An aspartate sits at the end of a helix in the target, just where the chain turns into a loop of glycine and leucine. It offers a binder both a charged side chain and backbone atoms for hydrogen bonding. The target is a GAF domain-containing protein from Variovorax, possibly one domain of it, and the binder is a nanobody.

Target sequence: MNLTTDAAAAPYQDLGEVLRQRGVQEALRCLNAEVPHRYTAVFVLDGDLLRNLYMVDKLGEARPEQLAVVPLGSSFCQFVLRDGLLCTEDSREERLLDGSPYQGMVIAYHGVPLTHGDGRLAGTLCHFDLVRQSLSEAQFERLQQAGRLLSDPVLRAAAQGEGG

Starting nanobody: QVQLVESGGGLAQAGGSLRLSCAASGRTSRIAEMAWFRQPPGKEREFVAAGNWVLGRLYYADSVKGRFTISRDNAKNTVYLQMNSLKPEDTAVYYCAAKRPYPGGSGDEYDYWGQGTQVTVSS

Predicted complex (target, then binder):
């Protein structure tokens, strides 16, 4: 039970149970532990802006100031909201992202939408990193599942001015 | 790589129904949208219907709206086209198509195509 196999079994934790018992931030820490990406984050729409409501950083450093509030039209998130997902191992290889000031700063990005209860798009859940990273099929499916699960708690927190 | 296989084509009478299936296999988790196209005899391939179930968006060509329904099974590996009130002009080879999120283009092109299934509607 003290082998890496037991640590690898942690990706099968019930995120719903973690969410109910310990909240969104801890659910995101569990999710982030399953992938090599340094960051896992939640952004919510506020007009033409995306506000970072939650962030996990494996290194535990302060959130970069430029990620606290991101204009929608220059963000990677706009493509998640347009297409239903955005997946890149290296943003410098993506011409779709050439107009974004975050290209080359955010290198790896894998994102999925968050939705209101009526189906309207409300924000994004993503894994990202400042270096190249890959995400397996199973890990991406896990991220999609997490997006569906976290949408309501995240949006309630945003509406009440909480967030983190 | 994604592979798409259509089935369910055949002969139908005008006013009848057919249900086409498109089974997707391979690296399907990153497919955001799946669609049906058709190529009538002697004509160019034309759009029929598409669905993006992540975003909850369904699209239909005007010529099939109200008669055809696109849907997906719970396993997300098979997309269907239910074709009701068939007309002779629905005669075509029907193709399933899929696109992954566009990493560097316009987002309008489909990356993967099936081999096609013949639908023939007699009067």
């Amino acid at each position: 039970m003290n082998l890496t196999t037991d640590a690898a079994a942690a990706p099968y934790q019930d995120l719903g149970e973690v969410l109910r018992q310990r909240g969104v931030q801890e659910a995101l820490r569990c999710l982030n532990a399953e992938v090599p990406h340094r960051y896992t984050a939640v952004f919510v729409l506020d007009g033409d802006l995306l506000r970072n409501l939650y962030m996990v950083d494996k290194l535990g450093e302060a959130r970069p100031e430029q990620l606290a509030v991101v204009p929608l039209g220059s963000s990677f998130c706009q493509f998640v909201l347009r297409d239903g997902l955005l997946c890149t191992e290296d943003s410098r290889e993506e011409r779709l992202l050439d107009g974004s000031p975050y290209q080359g700063m955010v290198i790896a990005y894998h994102g999925v939408p968050l939705t209101h209860g009526d189906g309207r798009l409300a924000g994004t859940l993503c894994h990202f990193d400042l270096v190249r990273q890959s995400l397996s099929e199973a890990q991406f499916e896990r991220l999609q599942q997490a997006g569906r699960l976290l949408s309501d708690p995240v949006l309630r927190a945003a509406a009440q001015g909480e967030g983190g | 790589q994604v592979q798409l296989v259509e089935s369910g084509g055949g002969l139908a009478q005008a006013g009848g129904s057919l249900r086409l299936s498109c089974a997707a296999s391979g690296r399907t988790s990153r497919i955001a949208e799946m669609a049906w196209f058709r190529q009538p005899p002697g004509k160019e391939r034309e759009f029929v219907a598409a669905g993006n179930w992540v975003l909850g968006r369904l699209y239909y060509a005007d010529s099939v709206k109200g008669r055809f329904t696109i849907s997906r099974d719970n396993a997300k590996n098979t997309v269907y086209l239910q074709m009701n009130s068939l007309k002779p002009e629905d005669t075509a080879v029907y193709y399933c198509a899929a696109k992954r999120p566009y990493p560097g283009g316009s987002g309008d092109e489909y990356d993967y195509w099936g081999q096609g299934t013949q639908v023939t509607v007699s009067s």

Numbering runs sequentially along each chain, without an antibody scheme. Every structure and outcome here is computed, and none has been confirmed by experiment.

That aspartate is the target's D83. The nanobody's CDR2 lies against it and G84, CDR1 reaches the target's E137, and CDR3 rests on the target's L85 and L96. Each step makes one or more swaps in the template, meaning the best design so far.

## Step 1: R27K, S29N and G104Q

The variant with R27K, S29N and G104Q is predicted to associate with the target less readily than the template. In CDR1, R27 forms a salt bridge with the target's E137, and S29 hydrogen-bonds to it through both backbone and side chain. G104, in CDR3, only grazes the target's E94. The variant cannot be placed reliably. Disturbing two partners of E137 may be costly, but the three swaps cannot be separated.

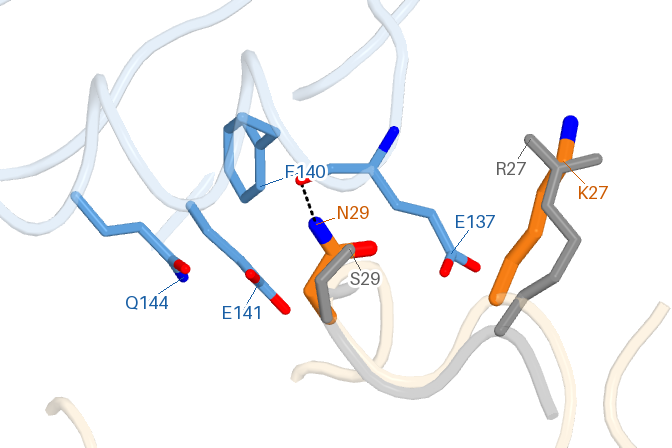
S29N and R27K near the target's E137, F140, E141 and Q144, with old side chains gray, new ones orange and target residues blue. Throughout, dashed lines are the polar contacts of just the one model drawn; a bond that most other predictions lack is treated as absent in the text.

## Step 2: L55Y, R57G and S106A

With L55Y, R57G and S106A included, the binder is expected to underperform the template. L55, in CDR2, packs against the target's D83, G84 and L121. R57 brushes the target's L81, R82 and L121, while S106 in CDR3 has no stable partner. No dependable pose emerges. Tyrosine may crowd the leucine's space, though the other swaps could contribute.

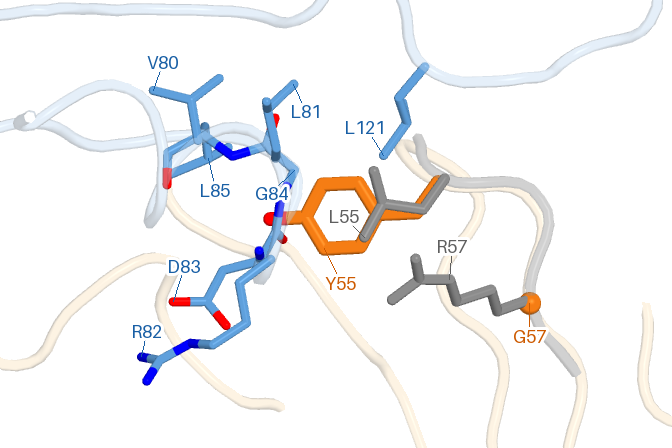
L55Y and R57G, laid onto the earlier pose, near the target's R82, D83, G84 and L121.

## Step 3: V54Y

In this binder, V54Y reduces predicted binding. The CDR2 valine rests on the target's G84 and P113, whereas the tyrosine variant finds no convincing pose. A glycine lets a partner approach the backbone closely, and an aromatic ring probably needs more room than this surface offers.

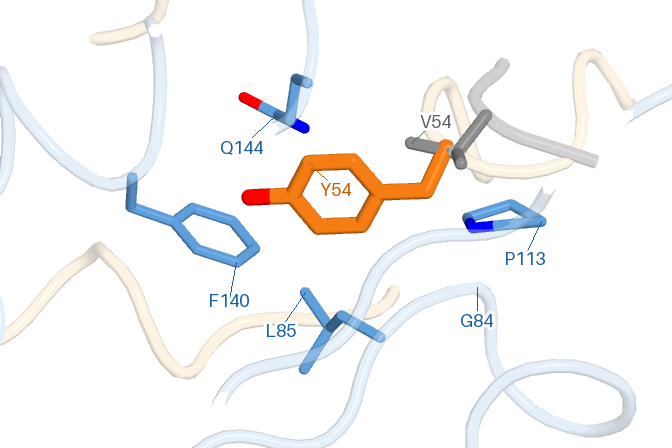
V54Y near the target's G84, L85, P113 and F140.

## Step 4: V54I

Calculations indicate that V54I favors complex formation. Isoleucine keeps the contacts with the target's G84 and P113 and adds L85. It has valine's branched shape with one more carbon, which seems enough to extend the hydrophobic contact without crowding it. This variant becomes the template.

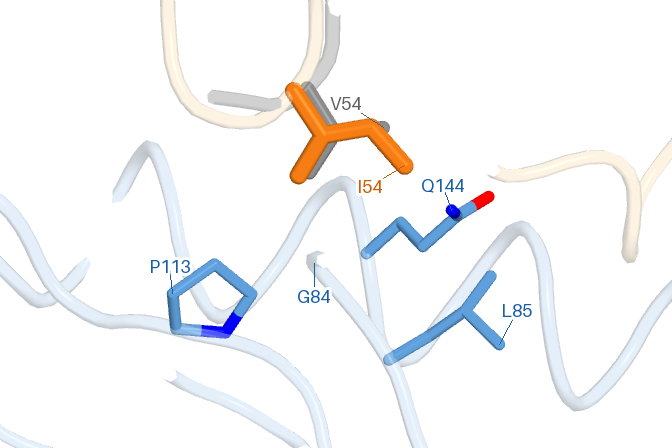
V54I beside the target's G84, L85 and P113.

## Step 5: S106G

The S106G variant is predicted to associate about as readily as the template. Neither serine nor glycine makes a lasting target contact from this CDR3 position, so the hydroxyl appears dispensable. The template keeps S106.

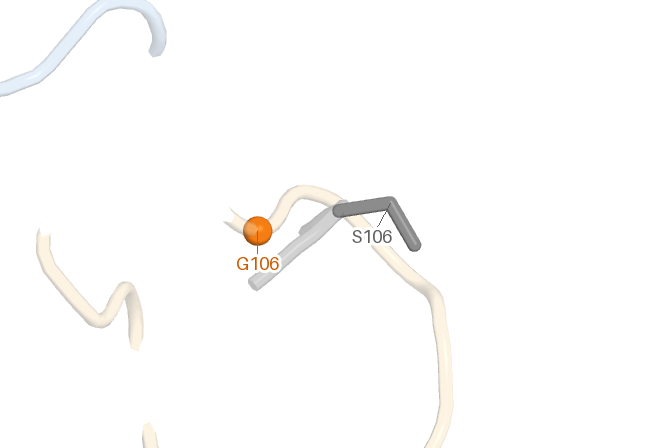
S106G, with no target residue close enough to be drawn.

## Step 6: M34Y, P101S and P103G

With M34Y, P101S and P103G together, the binder is expected to outbind the template. In CDR3, P101 only packs on the target's D83 and L85. Serine keeps those contacts, adds the target's L86, and hydrogen-bonds to D83 and the L85 backbone. Position 34, in CDR1, has no steady contact either way, and position 103 loses a light touch on the target's E94. The binder's R57 also gains a hydrogen bond to the target's R82 backbone.

Serine's new bonds are a plausible explanation, but the gain belongs to the set. All three swaps enter the template.

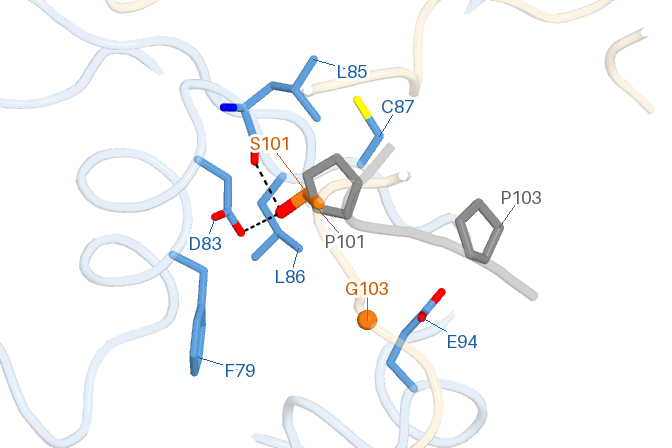
P101S and P103G near the target's D83, L85, L86 and E94.

## Step 7: N52A

N52A sharply reduces predicted binding. In CDR2, N52 hydrogen-bonds to the backbone of the target's D83. Alanine's methyl group cannot do so, and the variant has no trustworthy pose. That bond may hold CDR2 in register.

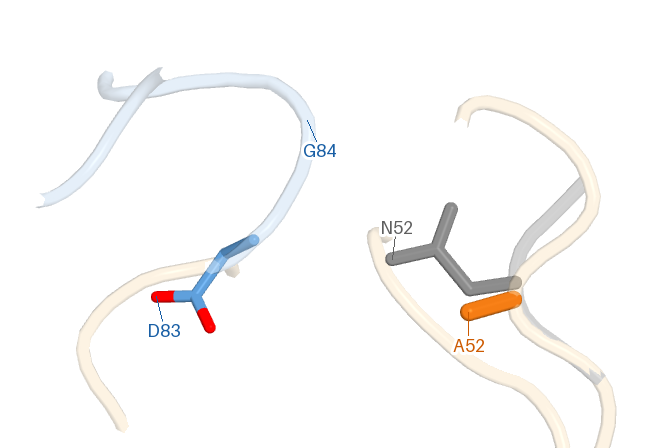
N52A beside the target's D83 and G84.

## Step 8: I31A

By calculation, I31A strongly disfavors complex formation. Both residues at this CDR1 position merely skim the target's L85, so direct contact does not explain the loss. Elsewhere, the binder's T28 gains a backbone hydrogen bond to the target's E137, but its R57 and S101 lose their bonds to the target's R82 and D83. The isoleucine may support the shape of the binding loops.

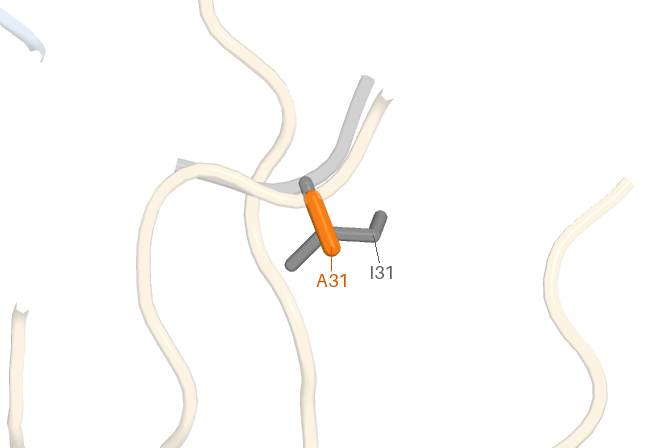
I31A, with no target residue near enough to appear.

## Step 9: N52T

The N52T variant is predicted to associate far less readily than the template, and its pose is unresolved. Threonine can hydrogen-bond, but it is shorter than asparagine and branches near the backbone. Reaching the backbone of the target's D83 seems to take the right geometry as well as polarity.

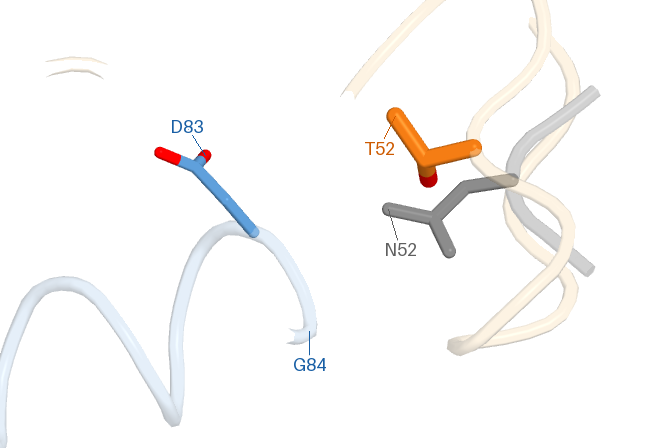
N52T next to the target's D83 and G84.

## Step 10: N52D, S101T and Y102R

Carrying N52D, S101T and Y102R, the binder is expected to fall far short of the template, with no reliable pose. Aspartate puts a negative charge where N52 bonds to the target's D83 backbone. Threonine adds a methyl to the closely packed S101, and arginine replaces the CDR3 ring resting on the target's L96. Any of these could contribute.

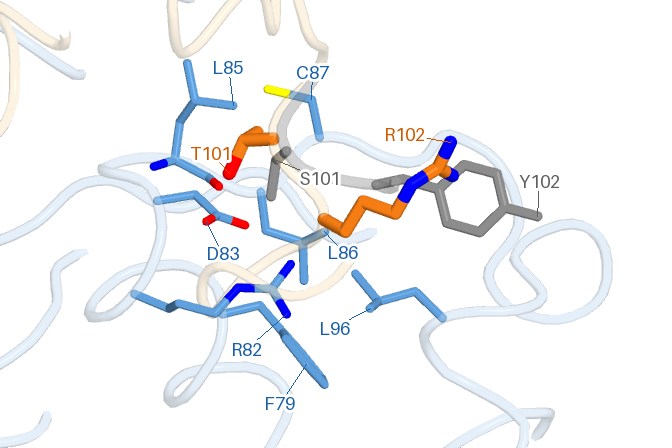
S101T and Y102R, laid onto the earlier pose, near the target's D83, L85, L86 and L96.

## Step 11: Y102N

Y102N leaves predicted binding about unchanged. The tyrosine packs on the target's L96, whereas asparagine only brushes L96 and E94. The binder's T28 gains a backbone hydrogen bond to the target's E137. The ring appears to contribute little here, but the template retains it.

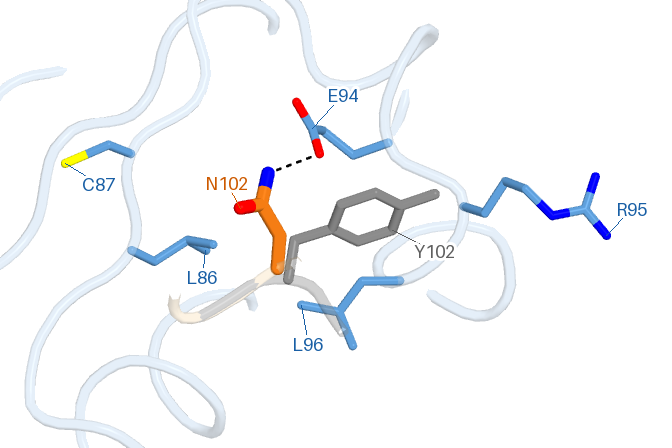
Y102N near the target's E94, R95 and L96.

## Step 12: G103P

Calculations indicate that G103P favors the complex. Glycine has no steady contact, while proline packs against the target's F76, F79, L86, E94 and L97. The binder's R100 gains a salt bridge to the target's E94, its T28 bonds to E137, and its L55 packs on L121.

This swap restores the starting proline, which originally only grazed E94. The swaps retained from step 6 may now let its rigid, nonpolar ring reach the hydrophobic patch. The variant becomes the template.

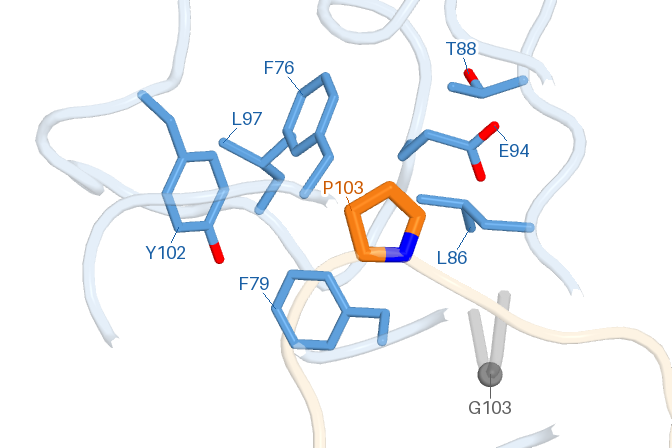
G103P, with the old binder laid onto the new pose, among the target's F76, F79, L86, E94 and L97.

## Step 13: S29D, L55F and S106Y

The variant combining S29D, L55F and S106Y is predicted to associate far less readily than the template and cannot be positioned with confidence. Aspartate may repel the target's E137, to which S29 hydrogen-bonds. Phenylalanine brings a ring where L55 meets the target's D83, G84 and L121, and tyrosine enlarges a residue that just touches the target's R82. No single cause is isolated.

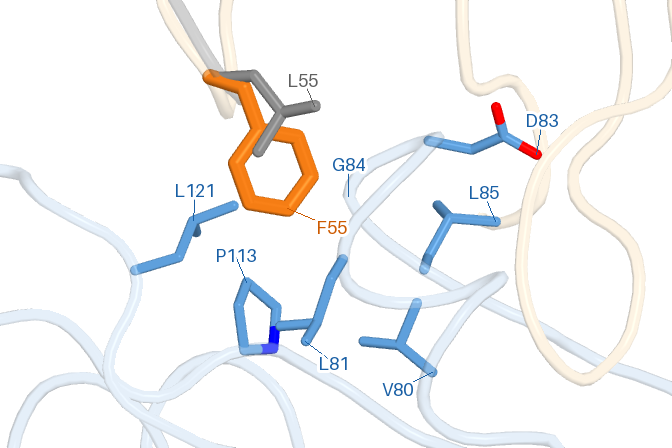
L55F, laid onto the earlier pose, near the target's D83, G84 and L121.

## Step 14: S106G

With S106G in this newer template, predicted binding tracks the template closely. Serine's slight contact with the target's R82 disappears, as does a backbone hydrogen bond from the binder's G105 to R82. Neither seems essential, and S106 stays.

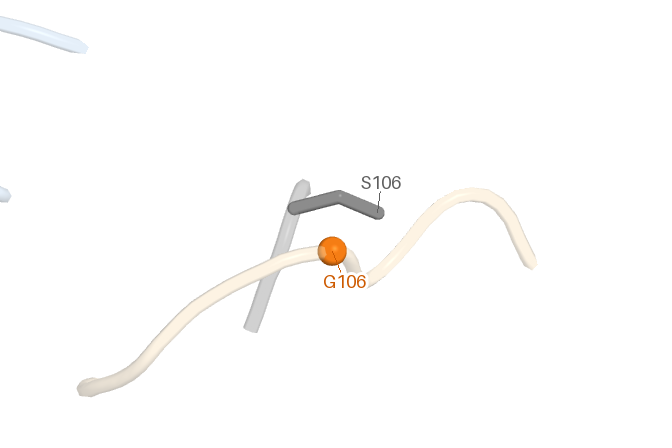
S106G, with no target residue within drawing distance.

## Step 15: S101Y

S101Y greatly reduces predicted binding and leaves no credible pose. Serine fits against the target's D83, L85 and L86 while making two hydrogen bonds. Tyrosine also has a hydroxyl, but carries it beyond a large ring, probably too far out for those bonds and with too much bulk for the space.

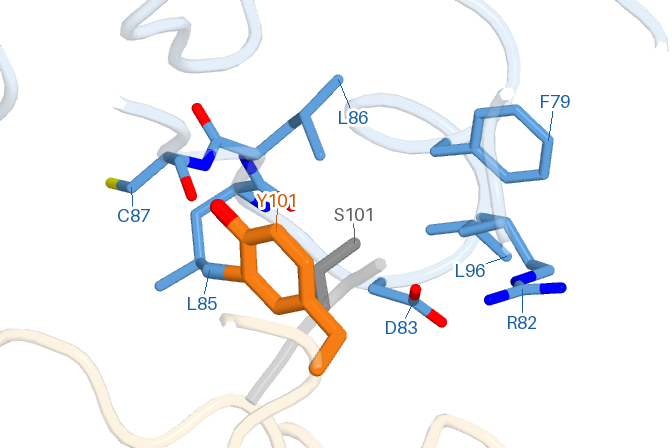
S101Y near the target's D83, L85 and L86.

## Step 16: G104S

In the calculations, G104S strongly disfavors complex formation. The glycine backbone hydrogen-bonds to the target's R82, which serine only grazes. The binder's R30 loses its salt bridge to the target's E89, and its R100 loses its links to the target's C87 and E94. New packing by the binder's R30, A32 and P103 does not compensate. CDR3 may need a backbone shape that glycine adopts most easily.

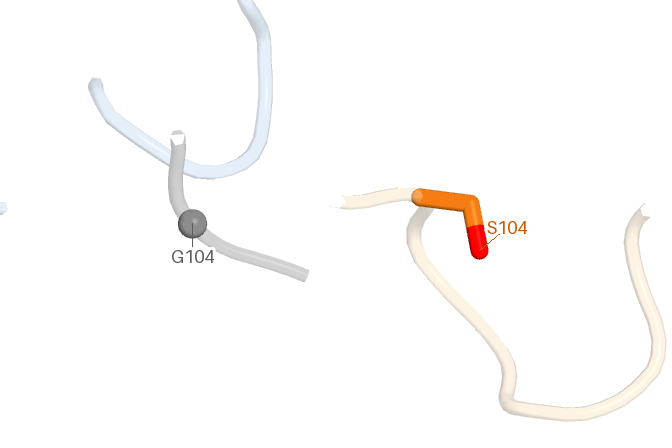
G104S, with the old binder laid onto the new pose and no target residue close enough to be drawn.

## Step 17: I54F, S101W and S106Q

The variant with I54F, S101W and S106Q is predicted to associate far less readily than the template, and no firm pose results. Rings replace I54, against the target's G84, L85 and P113, and S101, against its D83, L85 and L86. Glutamine lengthens a side chain at the edge of the interface. Crowding would agree with the tyrosine swaps at 54 and 101, but the individual effects are unknown.

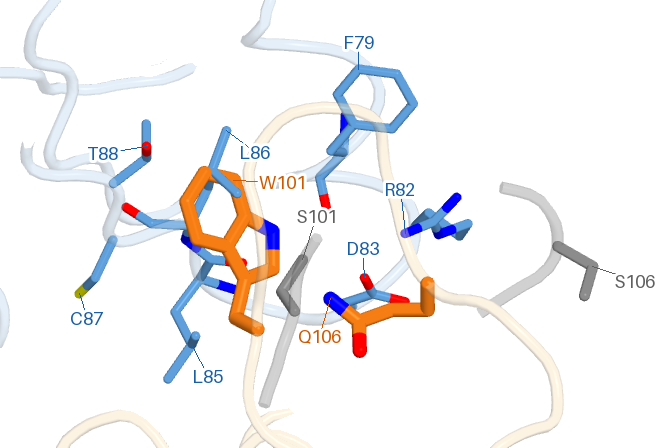
S101W and S106Q, laid onto the earlier pose, near the target's R82, D83, L85 and L86.

## Step 18: R27H

With R27H, the binder is expected to underperform the template by a wide margin. R27 now forms a salt bridge with the target's E89, whereas histidine only packs on the target's E137. The binder's G105 also loses its bond to the target's R82, while P103 gains contact with the target's L96. Shorter and mostly uncharged, histidine is probably a poor partner for these glutamates.

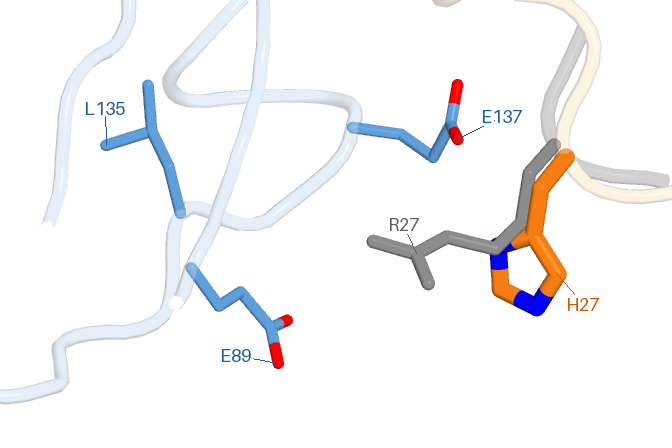
R27H near the target's E89, L135 and E137.

## What the target wants

The best design overall comes from step 12 and differs from the start by M34Y, V54I and P101S. It is predicted to bind far better than the starting nanobody, with moderate confidence in the modelled interface.

Final sequence: QVQLVESGGGLAQAGGSLRLSCAASGRTSRIAEYAWFRQPPGKEREFVAAGNWILGRLYYADSVKGRFTISRDNAKNTVYLQMNSLKPEDTAVYYCAAKRSYPGGSGDEYDYWGQGTQVTVSS

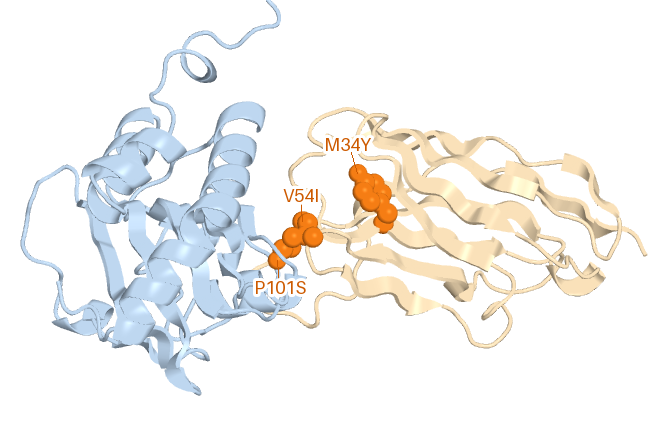
The final complex, with the target pale blue, the binder pale orange and side chains that differ from the start as orange spheres.

Around the target's D83, G84 and L85, the predictions favor a close fit: asparagine at binder position 52 to bond with the backbone, isoleucine at 54 for packing, and a small serine at 101. Leucine at 55 covers the target's L121, though it is only ever changed alongside other residues.

In CDR3, they favor proline at 103 against the target's F76, F79, L86 and L97, and glycine at 104 for backbone bonding to its R82. The target's acidic E89, E94 and E137 are met by the binder's arginines at 27, 30 and 100 and its serine at 29. Of these, only R27 is tested alone. Binder position 102 tolerates asparagine in the template where it is tried, and 106 tolerates glycine.

The predictions argue against aromatic rings at binder positions 54 and 101, replacing N52, adding a side chain at 104, or putting histidine at 27. They also favor keeping the full isoleucine at 31, even though it hardly meets the target.